Side-chain changes in a minibinder against an EthD family reductase

The target, an EthD family reductase from Alphaproteobacteria: MAVAQLLVYSNPAAGKEAEYNRWYDEQHIPDLLKIPGVVAAQRFTTDGGEWSYVTVYELDTADQAMVMEGIQSRVDTPAMVMSDAIDLETVKMVFCAAASPRQSR

The starting binder, 91 residues long: SEEERLEERFEELAESDEPQLYELFLLIALLYFKLRRIRRRIKRLRNGEDDDGDDGEIEELEEKEERLERLKKRAKEKFDEQVEELKRASQ

Co-folded model of the target and the binder:
Amino acid sequence: MAVAQLLVYSNPAAGKEAEYNRWYDEQHIPDLLKIPGVVAAQRFTTDGGEWSYVTVYELDTADQAMVMEGIQSRVDTPAMVMSDAIDLETVKMVFCAAASPRQSR
Amino acid sequence: SEEERLEERFEELAESDEPQLYELFLLIALLYFKLRRIRRRIKRLRNGEDDDGDDGEIEELEEKEERLERLKKRAKEKFDEQVEELKRASQ
């Protein structure tokens, strides 16, 4: 059960959407799932606006410093392979802690 | 200049009253890729693979590389500082 989420909004670089989706699905998400605290991930398309995609990472911790330390320590290493197909200039990251118990049908 | 814009972005983040971990991480990642591109360009120029042979361009790129490397170091130090602040606040 996730106690928090990290939302990552992003866009492919111009002309590189196919490469961006392959890299994201086949390399990036697997790399992120190895980070302590990251327990699941799912990518979504948006209905427009500034970003075409959002990834929801489910976290089993609300310790955002721990999660971001894990990400930062890997970004400059083979443990997190990055791609020129993502437009880093427009990426937005939002940390969301649970505001309520999960409700469901 | 692009370097000036990135330095201004860092200064705004560093002056914030709130932790800016995500924005600092994104700046660090962006600097990593820009430095990679500069280094590849310098290497091509030194190897004669790009046909301009202008030592002036290599020197300009080396100055940009040093400036961006200093910025990346500052951003990493600030990131580490804010991680520590958040860990103390969560006690």

The target site has a hydrophobic middle, including Met68, Val75, Met82, Leu88, Val91 and Met93, bordered by the acidic Glu69, Asp76, Asp84 and Glu89. The binder lays helix 2 across it, with helices 1 and 3 reaching the edges.

All structures and binding effects described here are computed, not measured. Each variant is made from and compared with the working design, meaning the best design so far.

1. What does Phe79→Arg do in binder helix 3? Result: Predicted affinity is lower. The phenylalanine lies against target Met68, Glu69 and Gln72, whereas arginine keeps only Gln72, to which it hydrogen-bonds. That bond probably cannot repay the loss of a flat, nonpolar cover for Met68.

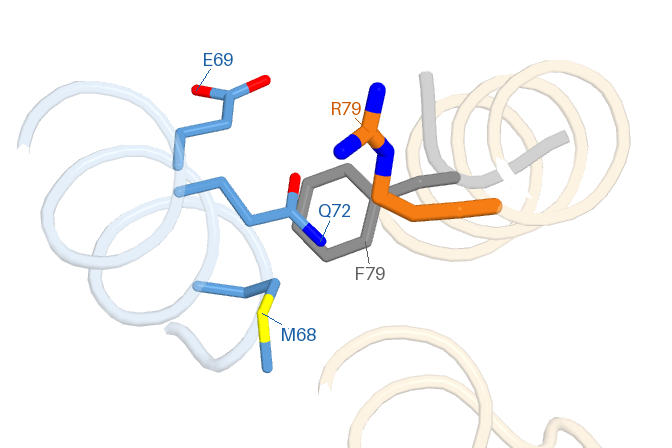
Phe79→Arg, with the old side chain in gray, the new one in orange, and target Met68, Glu69 and Gln72 in blue. Each close-up shows one of several predicted models, with close polar atoms joined by dashes; only those that persist from model to model count as bonds in the text.

2. How does Leu26→Asn fare in binder helix 2? Result: Predicted binding is greatly reduced. Leucine rests on target Val91 and Met93. Asparagine hydrogen-bonds to the Val91 backbone but loses Met93, and binder Arg9 and Lys34 lose their salt bridges to target Glu89. Burying an amide in this greasy spot is likely to be costly.

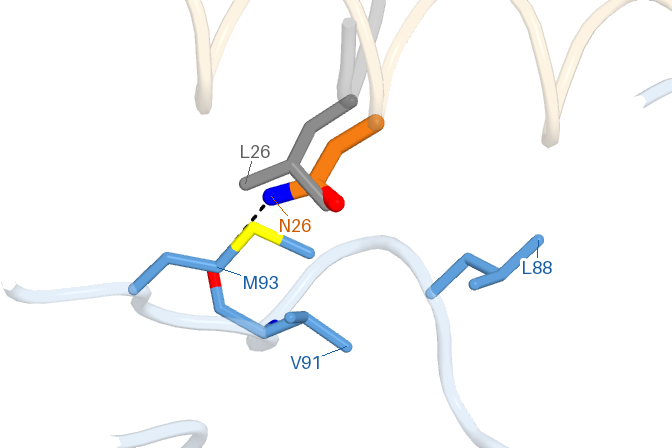
Leu26→Asn beside target Leu88, Val91 and Met93.

3. What follows from Val83→Ala in binder helix 3? Result: The change is predicted to boost binding and enters the working design. Valine only grazes target Ala65 and Glu69, while alanine settles against Glu69. Binder Leu86 now reaches target Gln64, and binder Lys87 reaches Ala65, although binder Arg5 loses its salt bridge. The smaller side chain may let the helix sit closer.

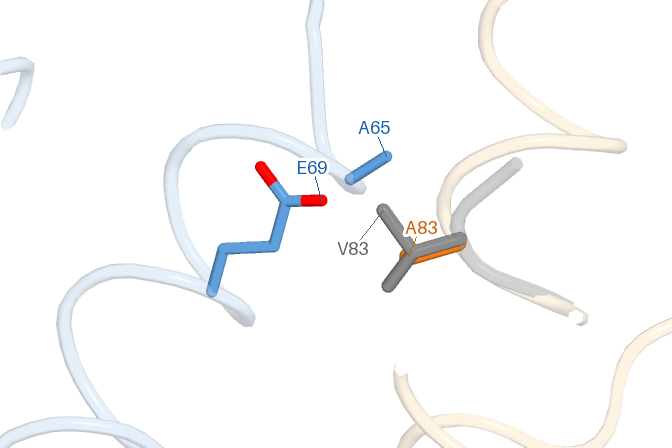
Val83→Ala beside target Ala65 and Glu69.

4. What is the effect of Tyr22→Thr in binder helix 2? Result: The variant is superior by the score and becomes the working design. Tyrosine touches target Leu6, Gln64, Met68, Met93 and Phe95 and hydrogen-bonds to Gln64. Threonine retains only the methionines, so the contacts do not explain the gain.

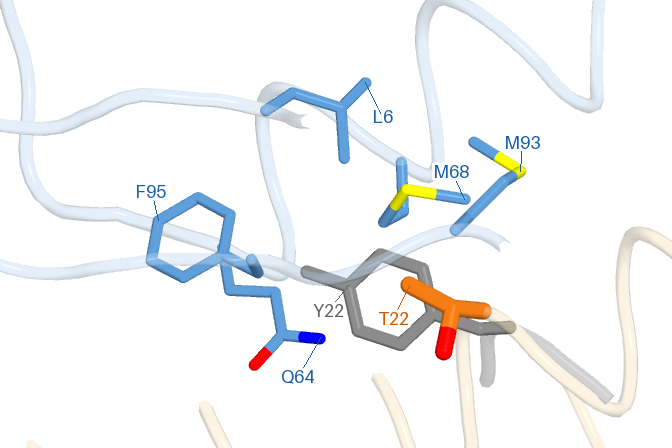
Tyr22→Thr among target Leu6, Gln64, Met68, Met93 and Phe95.

5. How does Ala29→Leu in binder helix 2 compare? Result: Predicted binding is essentially unchanged, and alanine stays. Alanine scarcely reaches target Val75 and Leu88, while leucine meets both and adds Met82. The chemistry suits this nonpolar patch, yet filling the space brings no clear benefit by itself.

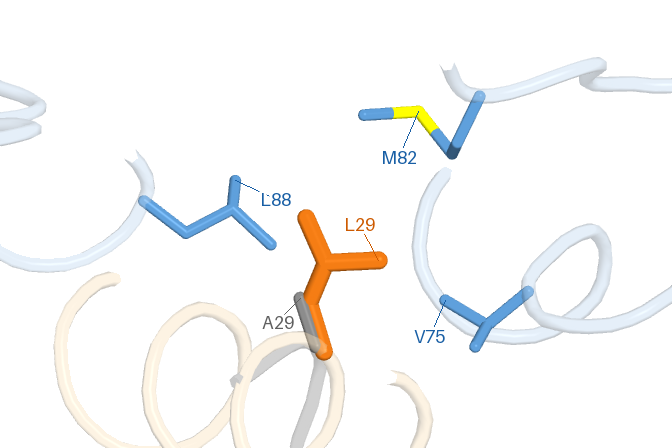
Ala29→Leu facing target Val75, Met82 and Leu88.

6. What happens with Phe25→Tyr in binder helix 2? Result: The variant is about level by the score and is not kept. Either ring contacts target Met68, Ile71, Gln72, Val75 and Met93. Tyrosine adds target Met80, while binder Arg36 loses a salt bridge to target Asp84. The shared ring probably does most of the work.

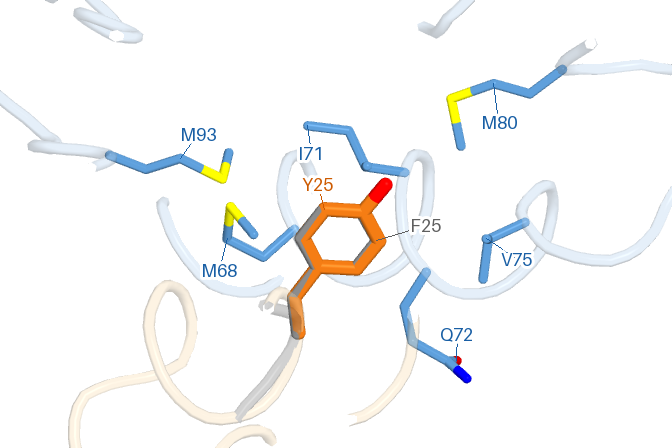
Phe25→Tyr among target Met68, Ile71, Gln72, Val75, Met80 and Met93.

7. What does Glu2→Pro do at the start of binder helix 1? Result: Predicted affinity is about the same, so glutamate remains. Proline removes a negative charge near target Glu89 but makes no lasting contact, and binder Leu86 parts from target Gln64 and Ala65. The repulsion may be minor, or its relief may be offset.

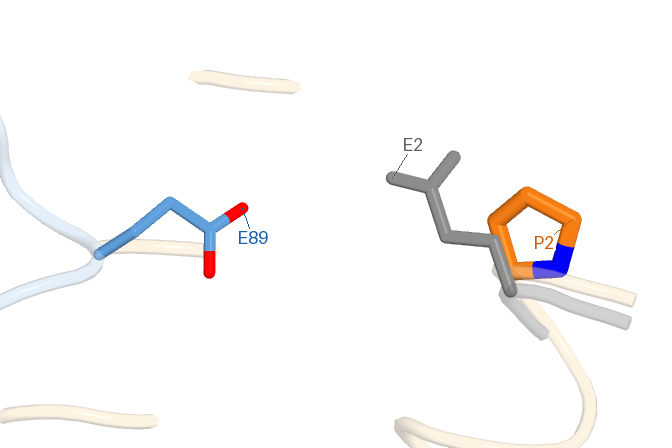
Glu2→Pro shown with target Glu89.

8. How does Leu21→Phe fare in binder helix 2? Result: The variant is far less likely to bind, by the model. Phenylalanine keeps leucine's contacts with target Ala65 and Met68 and adds Gln64. However, binder Leu86 and Lys87 lose their hold on target Gln64 and Ala65, respectively, suggesting that the bulky ring crowds helix 3 away.

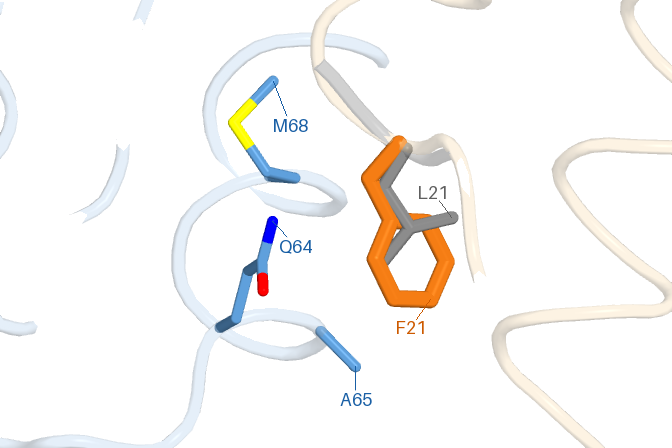
Leu21→Phe beside target Gln64, Ala65 and Met68.

9. What comes of pairing Leu21→Val with Phe33→Tyr in binder helix 2? Result: Predicted binding holds roughly steady, and neither change is kept. Valine trades target Ala65 for Gln64 while retaining Met68. Tyrosine, like phenylalanine, lies against target Asp84 and Leu88. Both changes seem tolerated, though opposing effects could cancel.

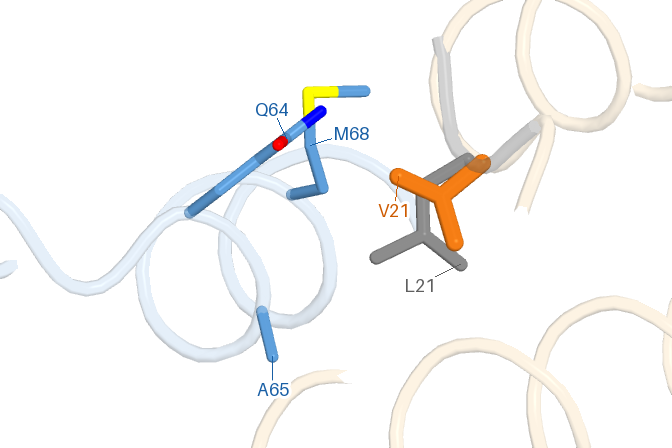
Leu21→Val beside target Gln64, Ala65 and Met68.

10. What comes of pairing Ala29→Leu with Phe33→Met in binder helix 2? Result: Predicted affinity is higher, and both changes join the working design. Leucine again meets target Val75, Met82 and Leu88, while methionine keeps target Asp84 and Leu88 and adds Met82. Binder Tyr32 also gains Met82, binder Arg36 hydrogen-bonds to its backbone, and binder Phe25 reaches target Met80. Since leucine alone is neutral in variant 5, the flexible methionine appears to matter, either by itself or by fitting around the leucine.

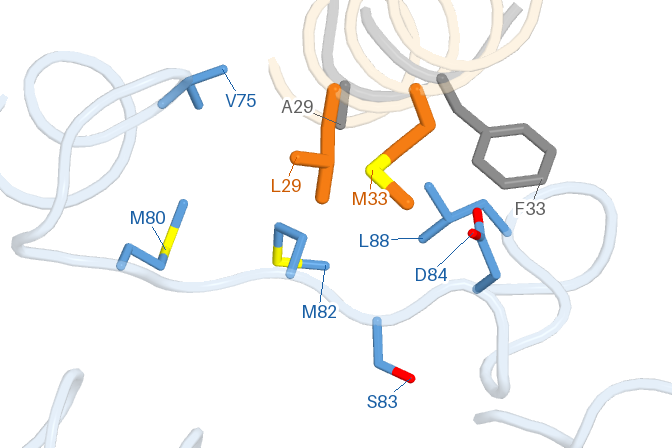
Phe33→Met and Ala29→Leu with target Val75, Met80, Met82, Ser83, Asp84 and Leu88.

11. What is the effect of Thr22→Ile in binder helix 2? Result: The designs are about equal by the score, and threonine stays. Isoleucine keeps target Met68 and Met93 and extends to Val94 and Phe95. Losses elsewhere may offset this, as binder Phe25 leaves target Met80 and binder Arg5, bridged to target Glu89 in the working design, lets go.

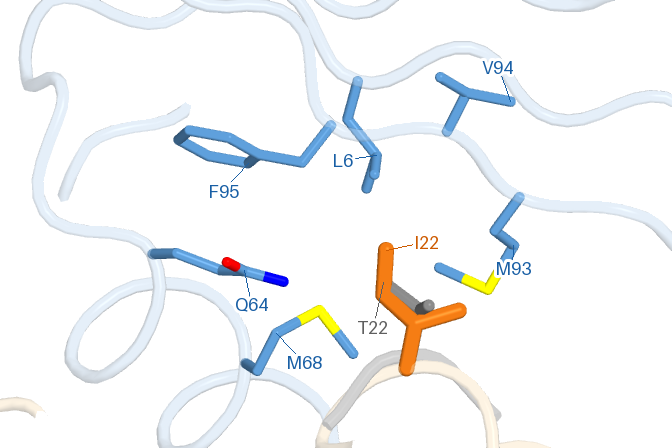
Thr22→Ile among target Leu6, Gln64, Met68, Met93, Val94 and Phe95.

12. What follows from Phe79→Lys in binder helix 3? Result: The change is predicted to diminish binding sharply. Lysine keeps target Gln72 but gives up Met68 and Glu69, and binder Leu21, Phe25 and Tyr32 lose methionine contacts too. A new salt bridge from binder Lys72 to target Asp76 does not compensate. As with arginine, a charged chain seems a poor substitute for the ring.

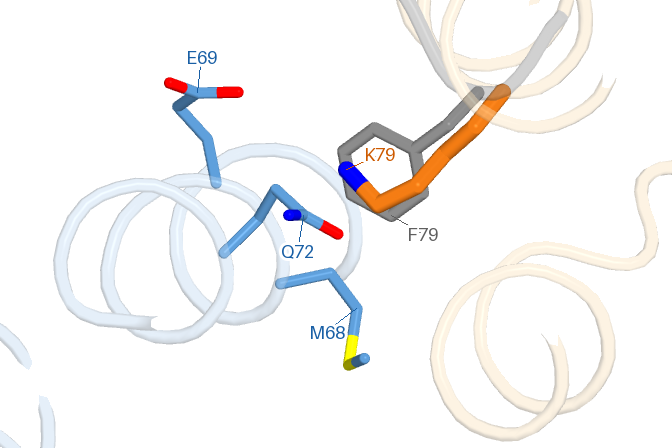
Phe79→Lys beside target Met68, Glu69 and Gln72.

13. How does Leu30→Ile in binder helix 2 compare? Result: Predicted affinity hardly moves, and leucine is retained. The side chain's contact shifts from target Glu89 to neighbouring Leu88. The isomers are alike in size and greasiness, which probably makes this an even trade.

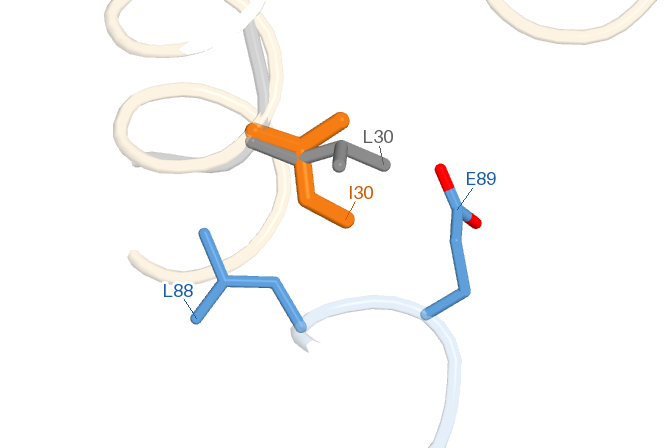
Leu30→Ile beside target Leu88 and Glu89.

14. What happens with Thr22→Tyr, which restores the starting residue in binder helix 2? Result: Predicted binding is about unchanged, so threonine remains. Tyrosine regains target Leu6, Phe95 and the hydrogen bond to Gln64, while binder Leu21 loses target Ala65 and binder Phe25 loses target Met80. Threonine's advantage in variant 4 may therefore depend on the surrounding sequence.

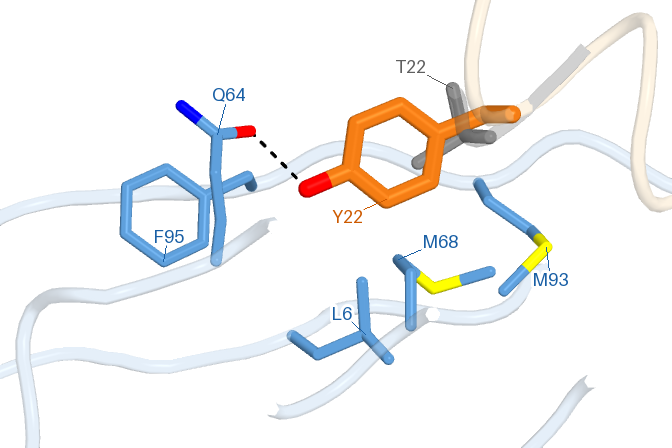
Thr22→Tyr among target Leu6, Gln64, Met68, Met93 and Phe95.

15. What does Glu84→Asp do in binder helix 3? Result: The variant is about as likely to bind, by the model, and is set aside. Aspartate is shorter but still places a negative charge near target Glu69, so any repulsion presumably persists.

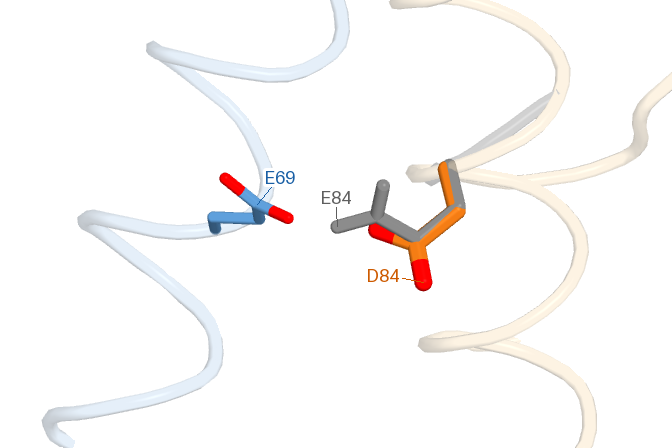
Glu84→Asp shown with target Glu69.

16. How do Arg36→Ile in binder helix 2 and Ala83→Trp in helix 3 fare together? Result: The variant is inferior by the score. Isoleucine forfeits arginine's salt bridge to target Asp84 and its hydrogen bond to the target Met82 backbone. Tryptophan keeps target Glu69 and adds Ala65, with a backbone hydrogen bond, but binder Lys87 loses its salt bridge to Glu69. The missing arginine, the added bulk or both could be responsible.

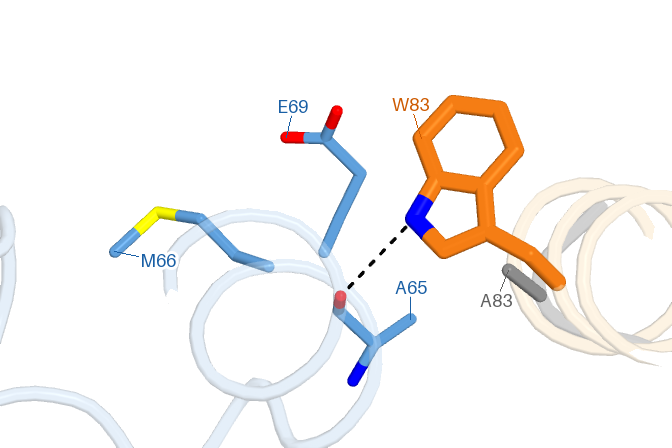
Ala83→Trp beside target Ala65, Met66 and Glu69.

17. What is the effect of Leu26→Ile in binder helix 2? Result: Predicted affinity is similar, and leucine stays. Isoleucine preserves the contacts with target Val91 and Met93 and adds Lys92. Set beside the asparagine of variant 2, this suggests that nonpolar character matters more here than exact shape.

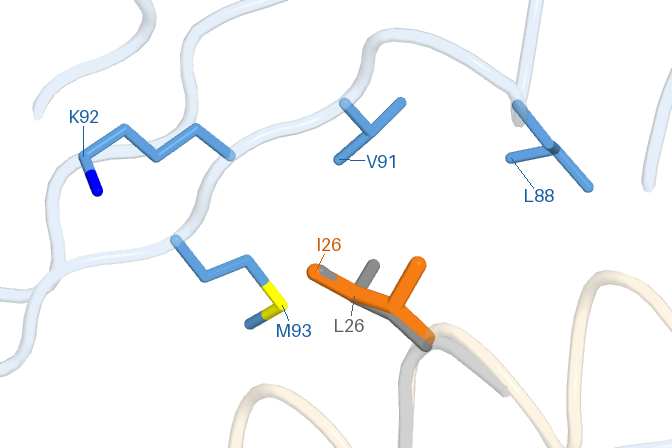
Leu26→Ile beside target Leu88, Val91, Lys92 and Met93.

18. What follows from Leu21→Gln with Leu30→Asn in binder helix 2? Result: Predicted binding is reduced. Glutamine still touches target Ala65 and Met68, and asparagine replaces leucine's nonpolar contact with target Glu89 by a hydrogen bond. Amides may pay more for shedding water here than they recover, but the blame cannot be assigned to either change alone.

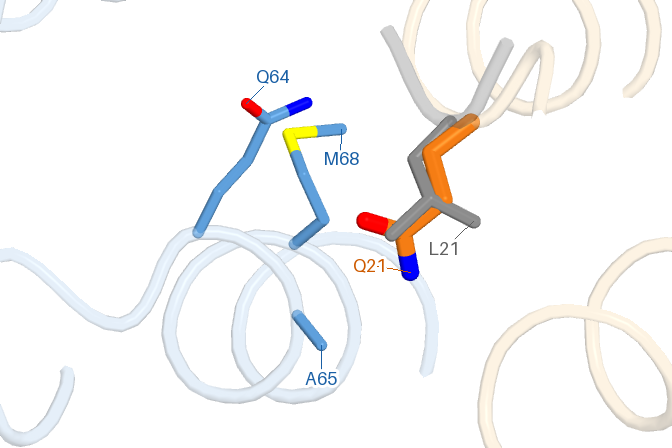
Leu21→Gln beside target Gln64, Ala65 and Met68.

19. What do Glu2→Ser in binder helix 1 and Leu29→Phe in helix 2 do together? Result: Predicted affinity is lower. Serine removes the like charge near target Glu89, and phenylalanine meets the same target Val75, Met82 and Leu88 as leucine. Nearby contacts shift both ways, with binder Phe25 losing target Met80 and binder Ile28 losing target Gln72. Because removing the charge is neutral in variant 7, crowding by the ring is the likelier cause, though it is not tested alone.

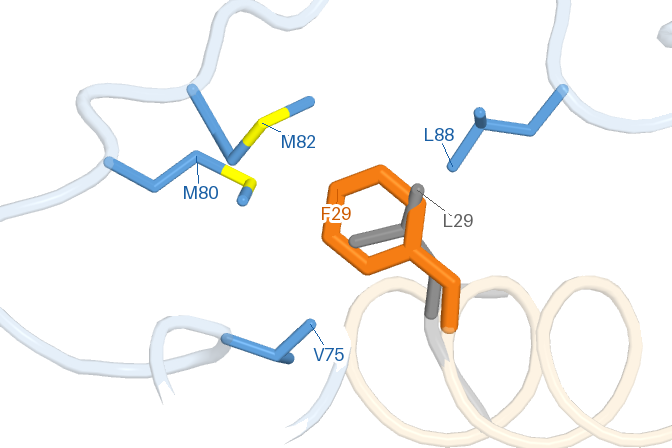
Leu29→Phe facing target Val75, Met80, Met82 and Leu88.

The best design is variant 10, which carries Tyr22→Thr, Ala29→Leu, Phe33→Met and Val83→Ala. Its predicted affinity is far higher than that of the start, and its interface is modelled with confidence.

Its sequence: SEEERLEERFEELAESDEPQLTELFLLILLLYMKLRRIRRRIKRLRNGEDDDGDDGEIEELEEKEERLERLKKRAKEKFDEQAEELKRASQ

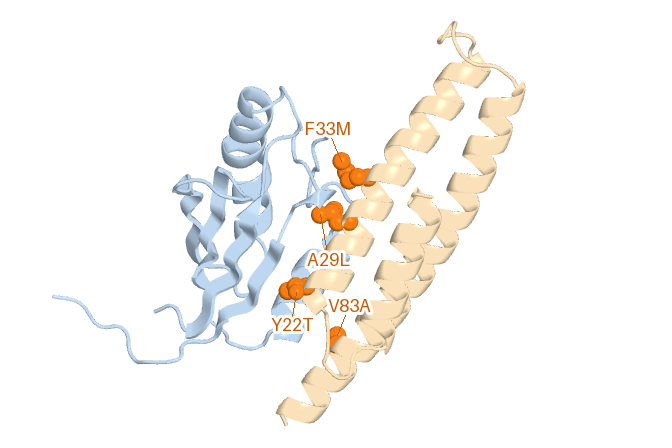
The final complex, with the target in pale blue, the binder in pale orange and side chains that differ from the start as orange spheres.

The predictions favor a nonpolar face on binder helix 2, matched to the target's methionine-rich surface. An aromatic ring at binder position 25 sits at its centre, flanked by medium-sized aliphatic residues at 21, 26 and 30 and by the pair Leu29 and Met33 around target Met82 and Leu88. In this setting, binder position 22 accepts threonine, isoleucine or tyrosine. On helix 3, the predictions favor phenylalanine at 79, over target Met68, and a small alanine at 83. Around the edge, binder Arg5, Lys34, Arg36, Arg40 and Lys87 pair with the target's acids.

The clearest things to avoid, by the model, are a positive charge at binder position 79, a polar amide at 26 and a bulky ring at 21. Paired changes also caution, less directly, against amides at 21 and 30, phenylalanine at 29, tryptophan at 83 and removing Arg36. Extra contacts alone often leave predicted binding no better, and the favored side chains appear to be those that fit while letting their neighbours stay against the target.